Engineer: The target is a virion structural protein: MAQNFHRYTLNAVGVVAADIPDGANFDSVDTIVGIHIANVTTNAITVDCYINDGTNDIHLVLGAPIAAGGALQILDGGAKVVVKSGDRLYVKSDTAASADVWVSVVDAISTPVT

The starting design is a 76-residue minibinder: SREAAEFRREFPREAARAYIEAREVSPELAARLVAFELRVARAMESPGFARQVRELRREFRELRREIREALRRARQ

Folding the sequences together gives this model.
């Protein structure tokens, strides 16, 4: 059972949604095991985090508050989100240059071979 | 269009860098960048976005140039 771990980051996300992975869809069946969003400003912000599945935006959080200097764990308590090729993860904020994002993904290519 | 898709990918990251720089040297430039970012967000939701991309990219480059010049002067 081989697992590949991937980390994706975005620096200072603002009011225009930024995608993860940068400029690409997920390219296999992946499991997102962590989404950490930090408020890097001195004011409270709100963030949206959603997955576009090729057709719809499916929100993990919408307008979630993060206190000044605080952070939000979108997937806490061992929650996991399975994504497929074609899915795109997005983050945006209500405030310019306000959110740092860290995404941890496990890419399990250990599907049994026939 | 290809140009519109590229701008959508690039702009959030470039705007974040530009804002951090502007905030360091000029509240006025930082405010102009925030206003511009809001205009871009609205444009991206409009049916005419593809037609606006070249102008938006040009305006953004000019604003970044002003910010970089202000940074240079502040470091003398």
């Amino acid at each position: 059972m081989a697992q590949n771990f991937h980390r994706y980051t975005l620096n200072a996300v603002g009011v225009v949604a930024a995608d993860i992975p940068d400029g690409a869809n997920f390219d296999s069946v992946d499991t997102i095991v962590g989404i950490h969003i930090a408020n890097v400003t001195t004011n409270a912000i709100t963030v949206d985090c959603y997955i576009n599945d090729g057709t719809n935006d499916i929100h993990l959080v919408l307008g979630a508050p993060i206190a000044a200097g605080g952070a939000l764990q979108i997937l806490d308590g061992g929650a996991k989100v399975v994504v497929k090729s074609g899915d795109r993860l997005y983050v945006k904020s209500d405030t310019a240059a306000s959110a740092d994002v860290w995404v941890s993904v496990v890419d399990a290519i250990s599907t049994p071979v026939t | 269009s290809r140009e519109a898709a590229e701008f959508r990918r690039e702009f959030p990251r470039e705007a974040a860098r530009a804002y951090i720089e502007a905030r360091e040297v000029s509240p006025e430039l930082a405010a102009r960048l925030v206003a511009f970012e809001l205009r871009v967000a609205r444009a991206m939701e409009s049916p005419g976005f593809a037609r606006q991309v070249r102008e938006l990219r040009r305006e953004f480059r000019e604003l970044r140039r002003e910010i970089r010049e202000a940074l240079r002067r502040a470091r003398q």

Where do they meet?

Analyst: Binder helices 1 and 2 lie against a largely nonpolar patch of target loops and strands, including Ala12, Val15 to Ala18, Ala96 and Ala97, with acidic Asp19 and Asp22 nearby. All structures and binding outcomes here are computed, not measured.

Engineer: Does the candidate with binder mutation Ala31→Gln bind more or less avidly than the start?

Analyst: About equally avidly, by prediction. Neither side chain at this helix 2 position makes a lasting target contact, so the start remains the current lead.

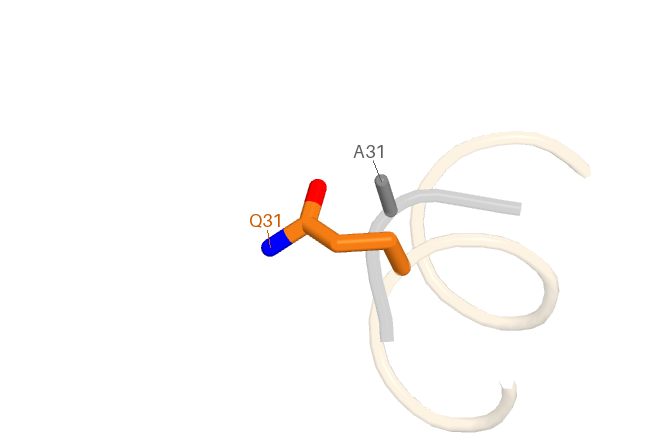
Ala31→Gln is shown with the old side chain gray and the new orange; target residues, blue in close-ups, are too distant to appear. Each close-up shows one of several predicted models, with close polar atoms joined by dashes; a bond that most other predictions lack is treated as absent in the text.

Engineer: Is combining Tyr19→Phe, Ile20→Leu and Leu38→Lys favourable?

Analyst: Yes, it is predicted to be favourable, and becomes the current lead. On helix 1, position 19 loses its hydroxyl, keeping target Ala97 but releasing Ala96, while position 20 shifts a faint contact from target Ala12 to Asn11. On helix 2, position 38 still grazes target Val15, and Val34 now meets target Ala96. No single mutation can take the credit.

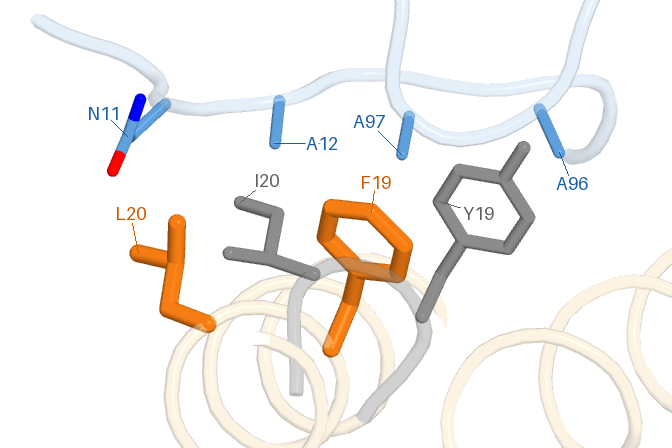
Tyr19→Phe and Ile20→Leu are shown with target Asn11, Ala12, Ala96 and Ala97.

Engineer: Does Phe11→Met weaken or strengthen the grip?

Analyst: It weakens the predicted grip. Phe11 on helix 1 rests against target Val16, whereas the methionine candidate cannot be placed reliably. A rigid ring may cover that valine better than a flexible chain.

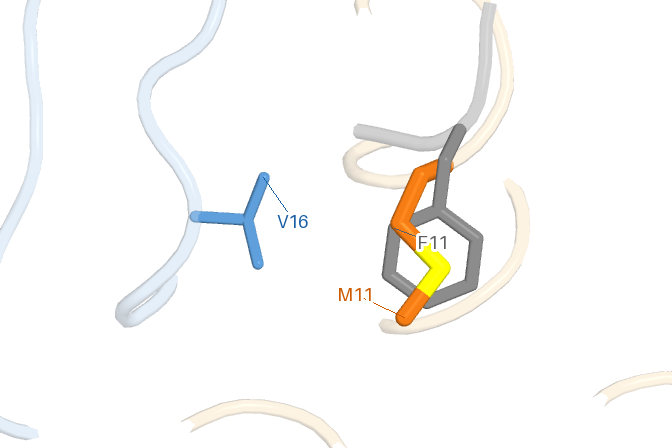
Phe11→Met is shown with target Val16.

Engineer: Should Ala16→Gln go into affinity maturation?

Analyst: No, it is expected to undermine binding severely. Ala16 on helix 1 sits against target Ala12, and with glutamine no dependable binding arrangement emerges. There is probably too little room for it.

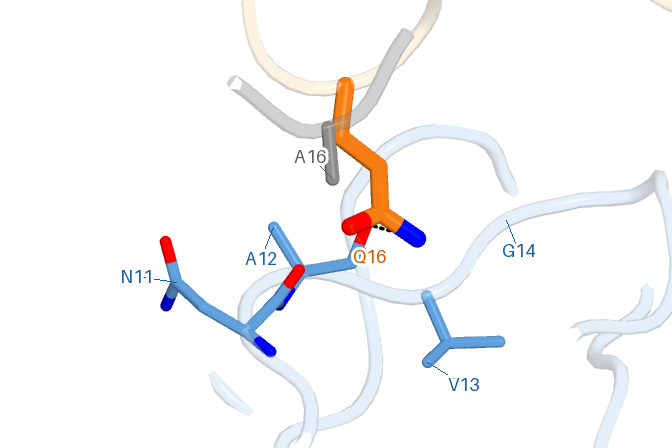
Ala16→Gln is shown with target Asn11, Ala12, Val13 and Gly14.

Engineer: Summarise the binding consequence of Val34→Ala.

Analyst: Greatly enhanced predicted binding, making this the current lead. The smaller helix 2 residue only brushes target Ala96, where valine pressed against it. Binder Phe19 now reaches that alanine, and binder Glu37 gains contact with target Gly14 and a hydrogen bond to the Val15 backbone. Trimming the side chain seems to let its neighbours settle closer.

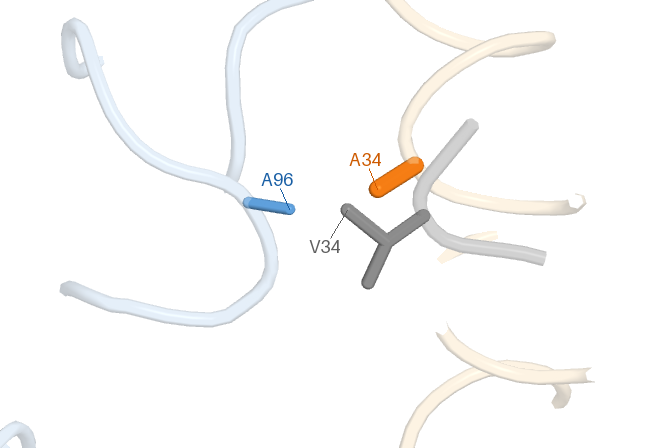
Val34→Ala is shown with target Ala96.

Engineer: Does the Lys38→Met candidate bind more or less avidly?

Analyst: Less avidly, as modelled. Methionine lies against target Val15, which lysine only skims. Added nonpolar contact would ordinarily help, so the contacts do not explain this loss.

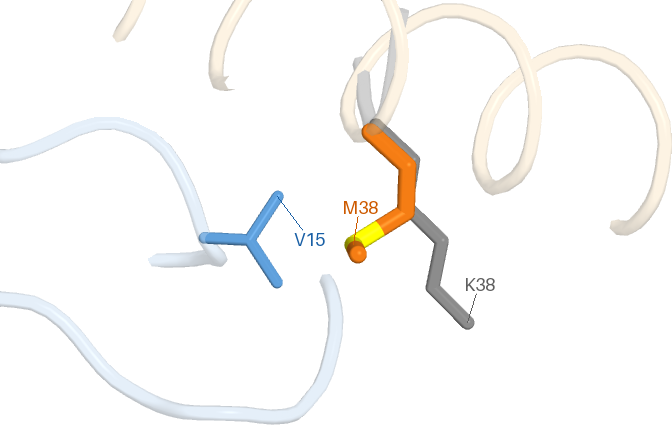
Lys38→Met is shown with target Val15.

Engineer: Is Ala16→Gly a favourable change?

Analyst: Yes, computed binding improves, and this becomes the current lead. Alanine's firm contact with target Ala12 gives way to light touches on Ala12 and Ala97. Glycine usually costs helix stability, but removing the methyl may allow a closer approach here.

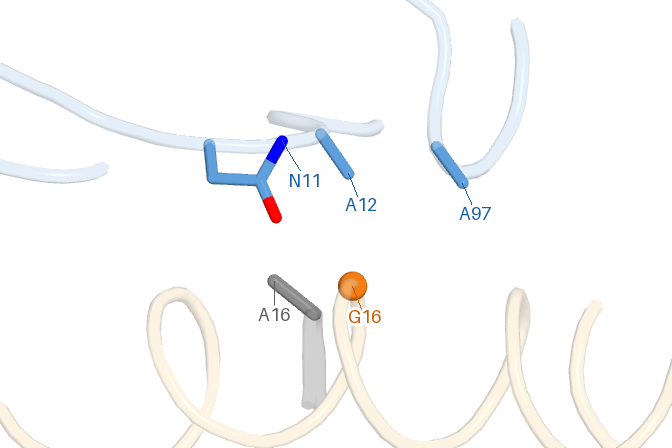
Ala16→Gly is shown with target Asn11, Ala12 and Ala97.

Engineer: What does Gly16→Arg do to the grip?

Analyst: It weakens the modelled grip. Arginine reaches target Leu10, Ala12 and Val13 and forms a salt bridge with Asp22, but binder Arg13 loses its salt bridge and backbone hydrogen bond to target Asp19. The new contacts apparently compensate only partly for that disruption.

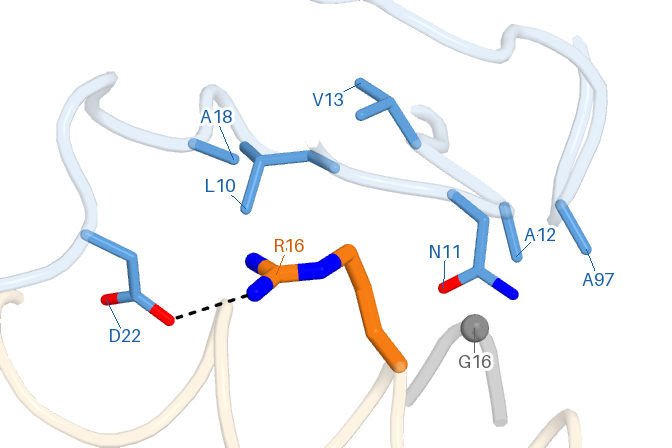
Gly16→Arg is shown with target residues including Leu10, Ala12, Val13 and Asp22.

Engineer: Does Ala34→Val belong in affinity maturation?

Analyst: No, restoring valine is predicted to undermine binding. Both residues only brush target Ala96 here, but binder Glu37 loses a hydrogen bond it makes in the current lead to the target Val16 backbone. Bulk at 34 may disturb the seating of helix 2.

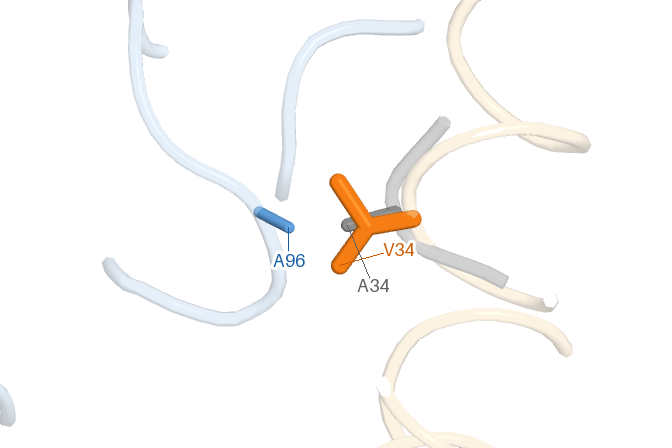
Ala34→Val is shown with target Ala96.

Engineer: What is the consequence of Gly16→Ala, Phe19→Tyr and Leu20→Ala together?

Analyst: Reduced predicted binding. Position 16 again presses on target Ala12, the ring at 19 keeps target Ala96 and Ala97, and position 20 gives up the contacts leucine now makes with target Ala12 and Ala97. Crowding at 16 and lost coverage at 20 are both plausible, but this candidate cannot separate them.

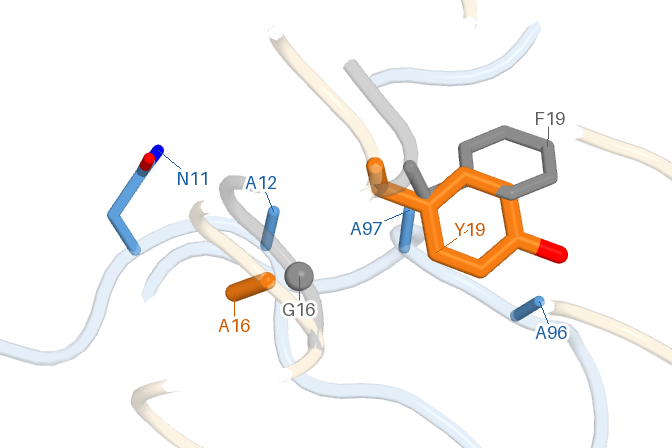
Phe19→Tyr and Gly16→Ala are shown with target Asn11, Ala12, Ala96 and Ala97.

Engineer: Is binding more or less avid with Glu37→Val?

Analyst: Far less avid, by prediction. Glu37 on helix 2 lies along target Gly14, Val15 and Val16, hydrogen bonding to the backbone of both valines. A valine side chain cannot make those bonds, which may be why this candidate has no convincing placement.

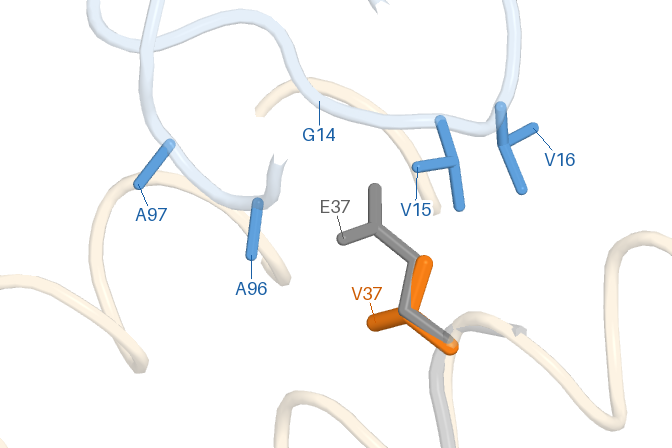
Glu37→Val is laid onto the earlier design's pose, with target Gly14, Val15, Val16, Ala96 and Ala97.

Engineer: Is Phe19→Tyr favourable on its own?

Analyst: It is predicted to be neutral, so phenylalanine stays. Either ring covers target Ala96 and Ala97, although with tyrosine binder Glu37 loses its bond to the target Val16 backbone. Losing that bond is therefore not always costly, and both triple mutations probably owe their outcomes to positions other than 19.

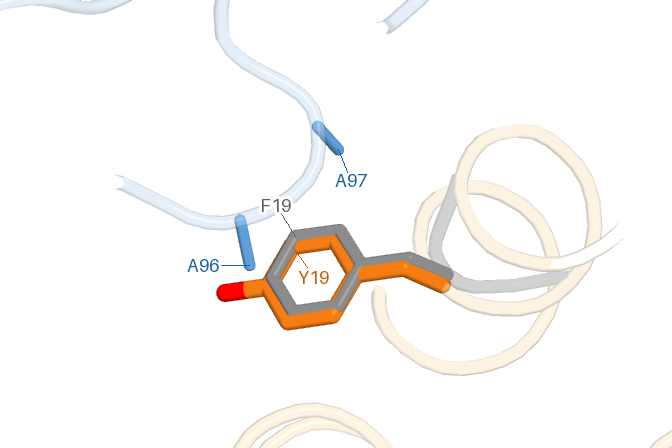
Phe19→Tyr is shown with target Ala96 and Ala97.

Engineer: Does Ala34→Trp tighten or loosen the grip?

Analyst: It loosens the computed grip. Tryptophan leans on target Thr95 and Ala96, which is more than alanine manages, but binder Glu37 again loses its bond to target Val16. As with valine, the extra bulk may shift the helix.

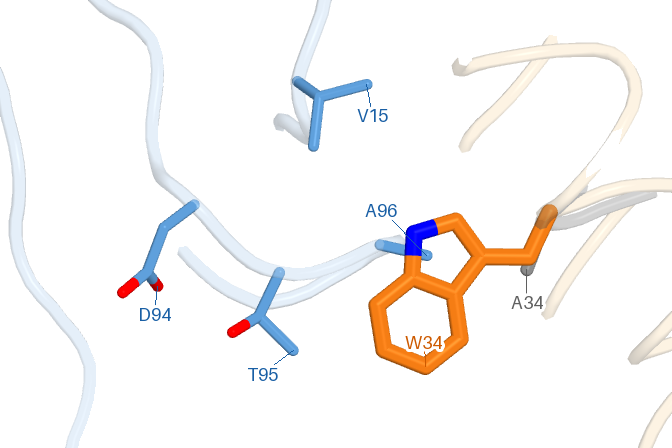
Ala34→Trp is shown with target Val15, Asp94, Thr95 and Ala96.

Engineer: Should Met44→Lys go into affinity maturation?

Analyst: No, it is expected to undermine binding sharply. Both side chains reach from helix 2 to target Val16, but lysine brings a charge to a nonpolar contact, probably at a cost in lost hydration. Binder Leu20 also comes away from target Ala12.

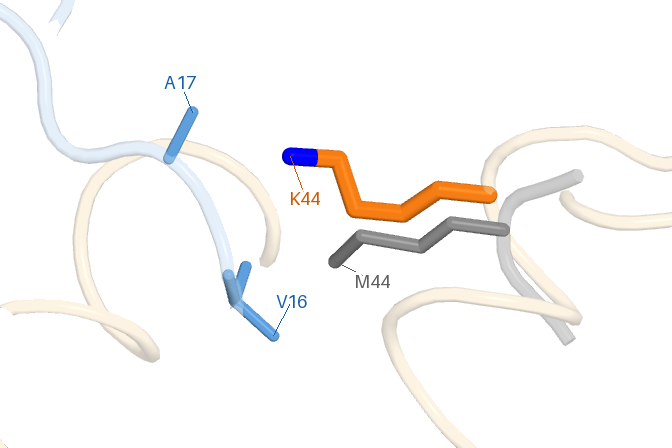
Met44→Lys is shown with target Val16 and Ala17.

Engineer: Summarise the effect of Glu37→Asp.

Analyst: Greatly reduced predicted binding, with no trustworthy bound arrangement. Aspartate keeps the charge but is one carbon shorter, suggesting that the carboxylate needs glutamate's reach to meet the backbone of target Val15 and Val16.

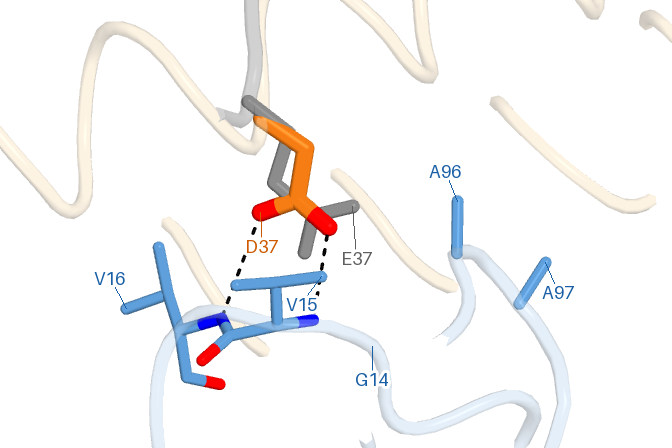
Glu37→Asp is shown with target Gly14, Val15, Val16, Ala96 and Ala97.

Engineer: Does the Gly16→Leu candidate bind more or less avidly?

Analyst: Far less avidly, as modelled. Glycine fits beside target Ala12 and Ala97, whereas leucine leaves the binder's placement uncertain. Its branched bulk may be harder to accommodate than arginine's long, flexible chain.

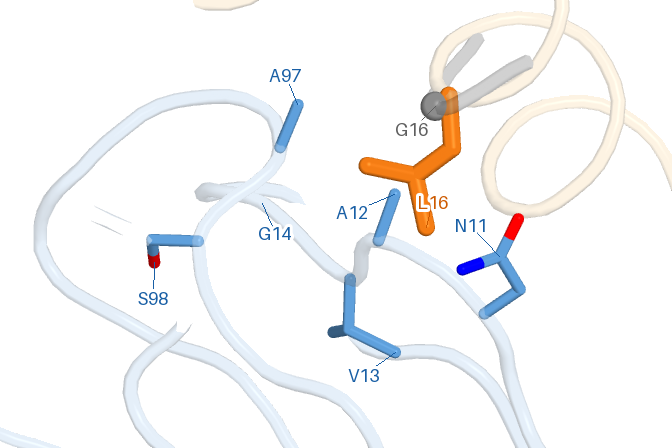
Gly16→Leu is laid onto the earlier design's pose, with target residues including Asn11, Ala12, Gly14 and Ala97.

Engineer: Which design is best overall?

Analyst: The one carrying Ala16→Gly, Tyr19→Phe, Ile20→Leu, Val34→Ala and Leu38→Lys: SREAAEFRREFPREAGRAFLEAREVSPELAARLAAFEKRVARAMESPGFARQVRELRREFRELRREIREALRRARQ

It is predicted to bind far better than the start, with a confidently modelled interface.

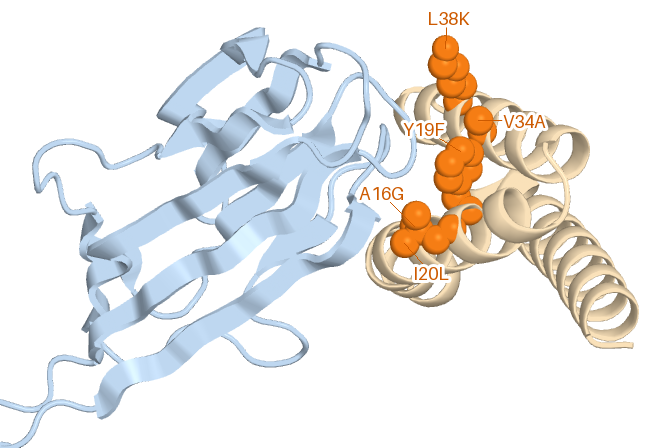
The final complex is shown with the target pale blue, the binder pale orange and side chains differing from the start as orange spheres.

Engineer: What does this target want from a binder?

Analyst: The predictions favour nonpolar cover for target Val16, supplied by binder Phe11, Pro12, Val40 and Met44, and a glutamate at 37 to hydrogen bond to that loop's backbone. Binder Arg13 pairs with target Asp19 and Asp22, though its role, like those of Pro12 and Val40, rests on contacts alone. Phenylalanine or tyrosine at binder position 19 covers target Ala96 and Ala97, while leucine at 20 spans target Ala12 and Ala97.

They also favour small binder residues where the surfaces approach closely: glycine at 16 and alanine at 34. They disfavour bulk at either place, methionine at 11 or 38, lysine at 44 and shorter side chains at 37. Extra contacts alone do not ensure better predicted binding.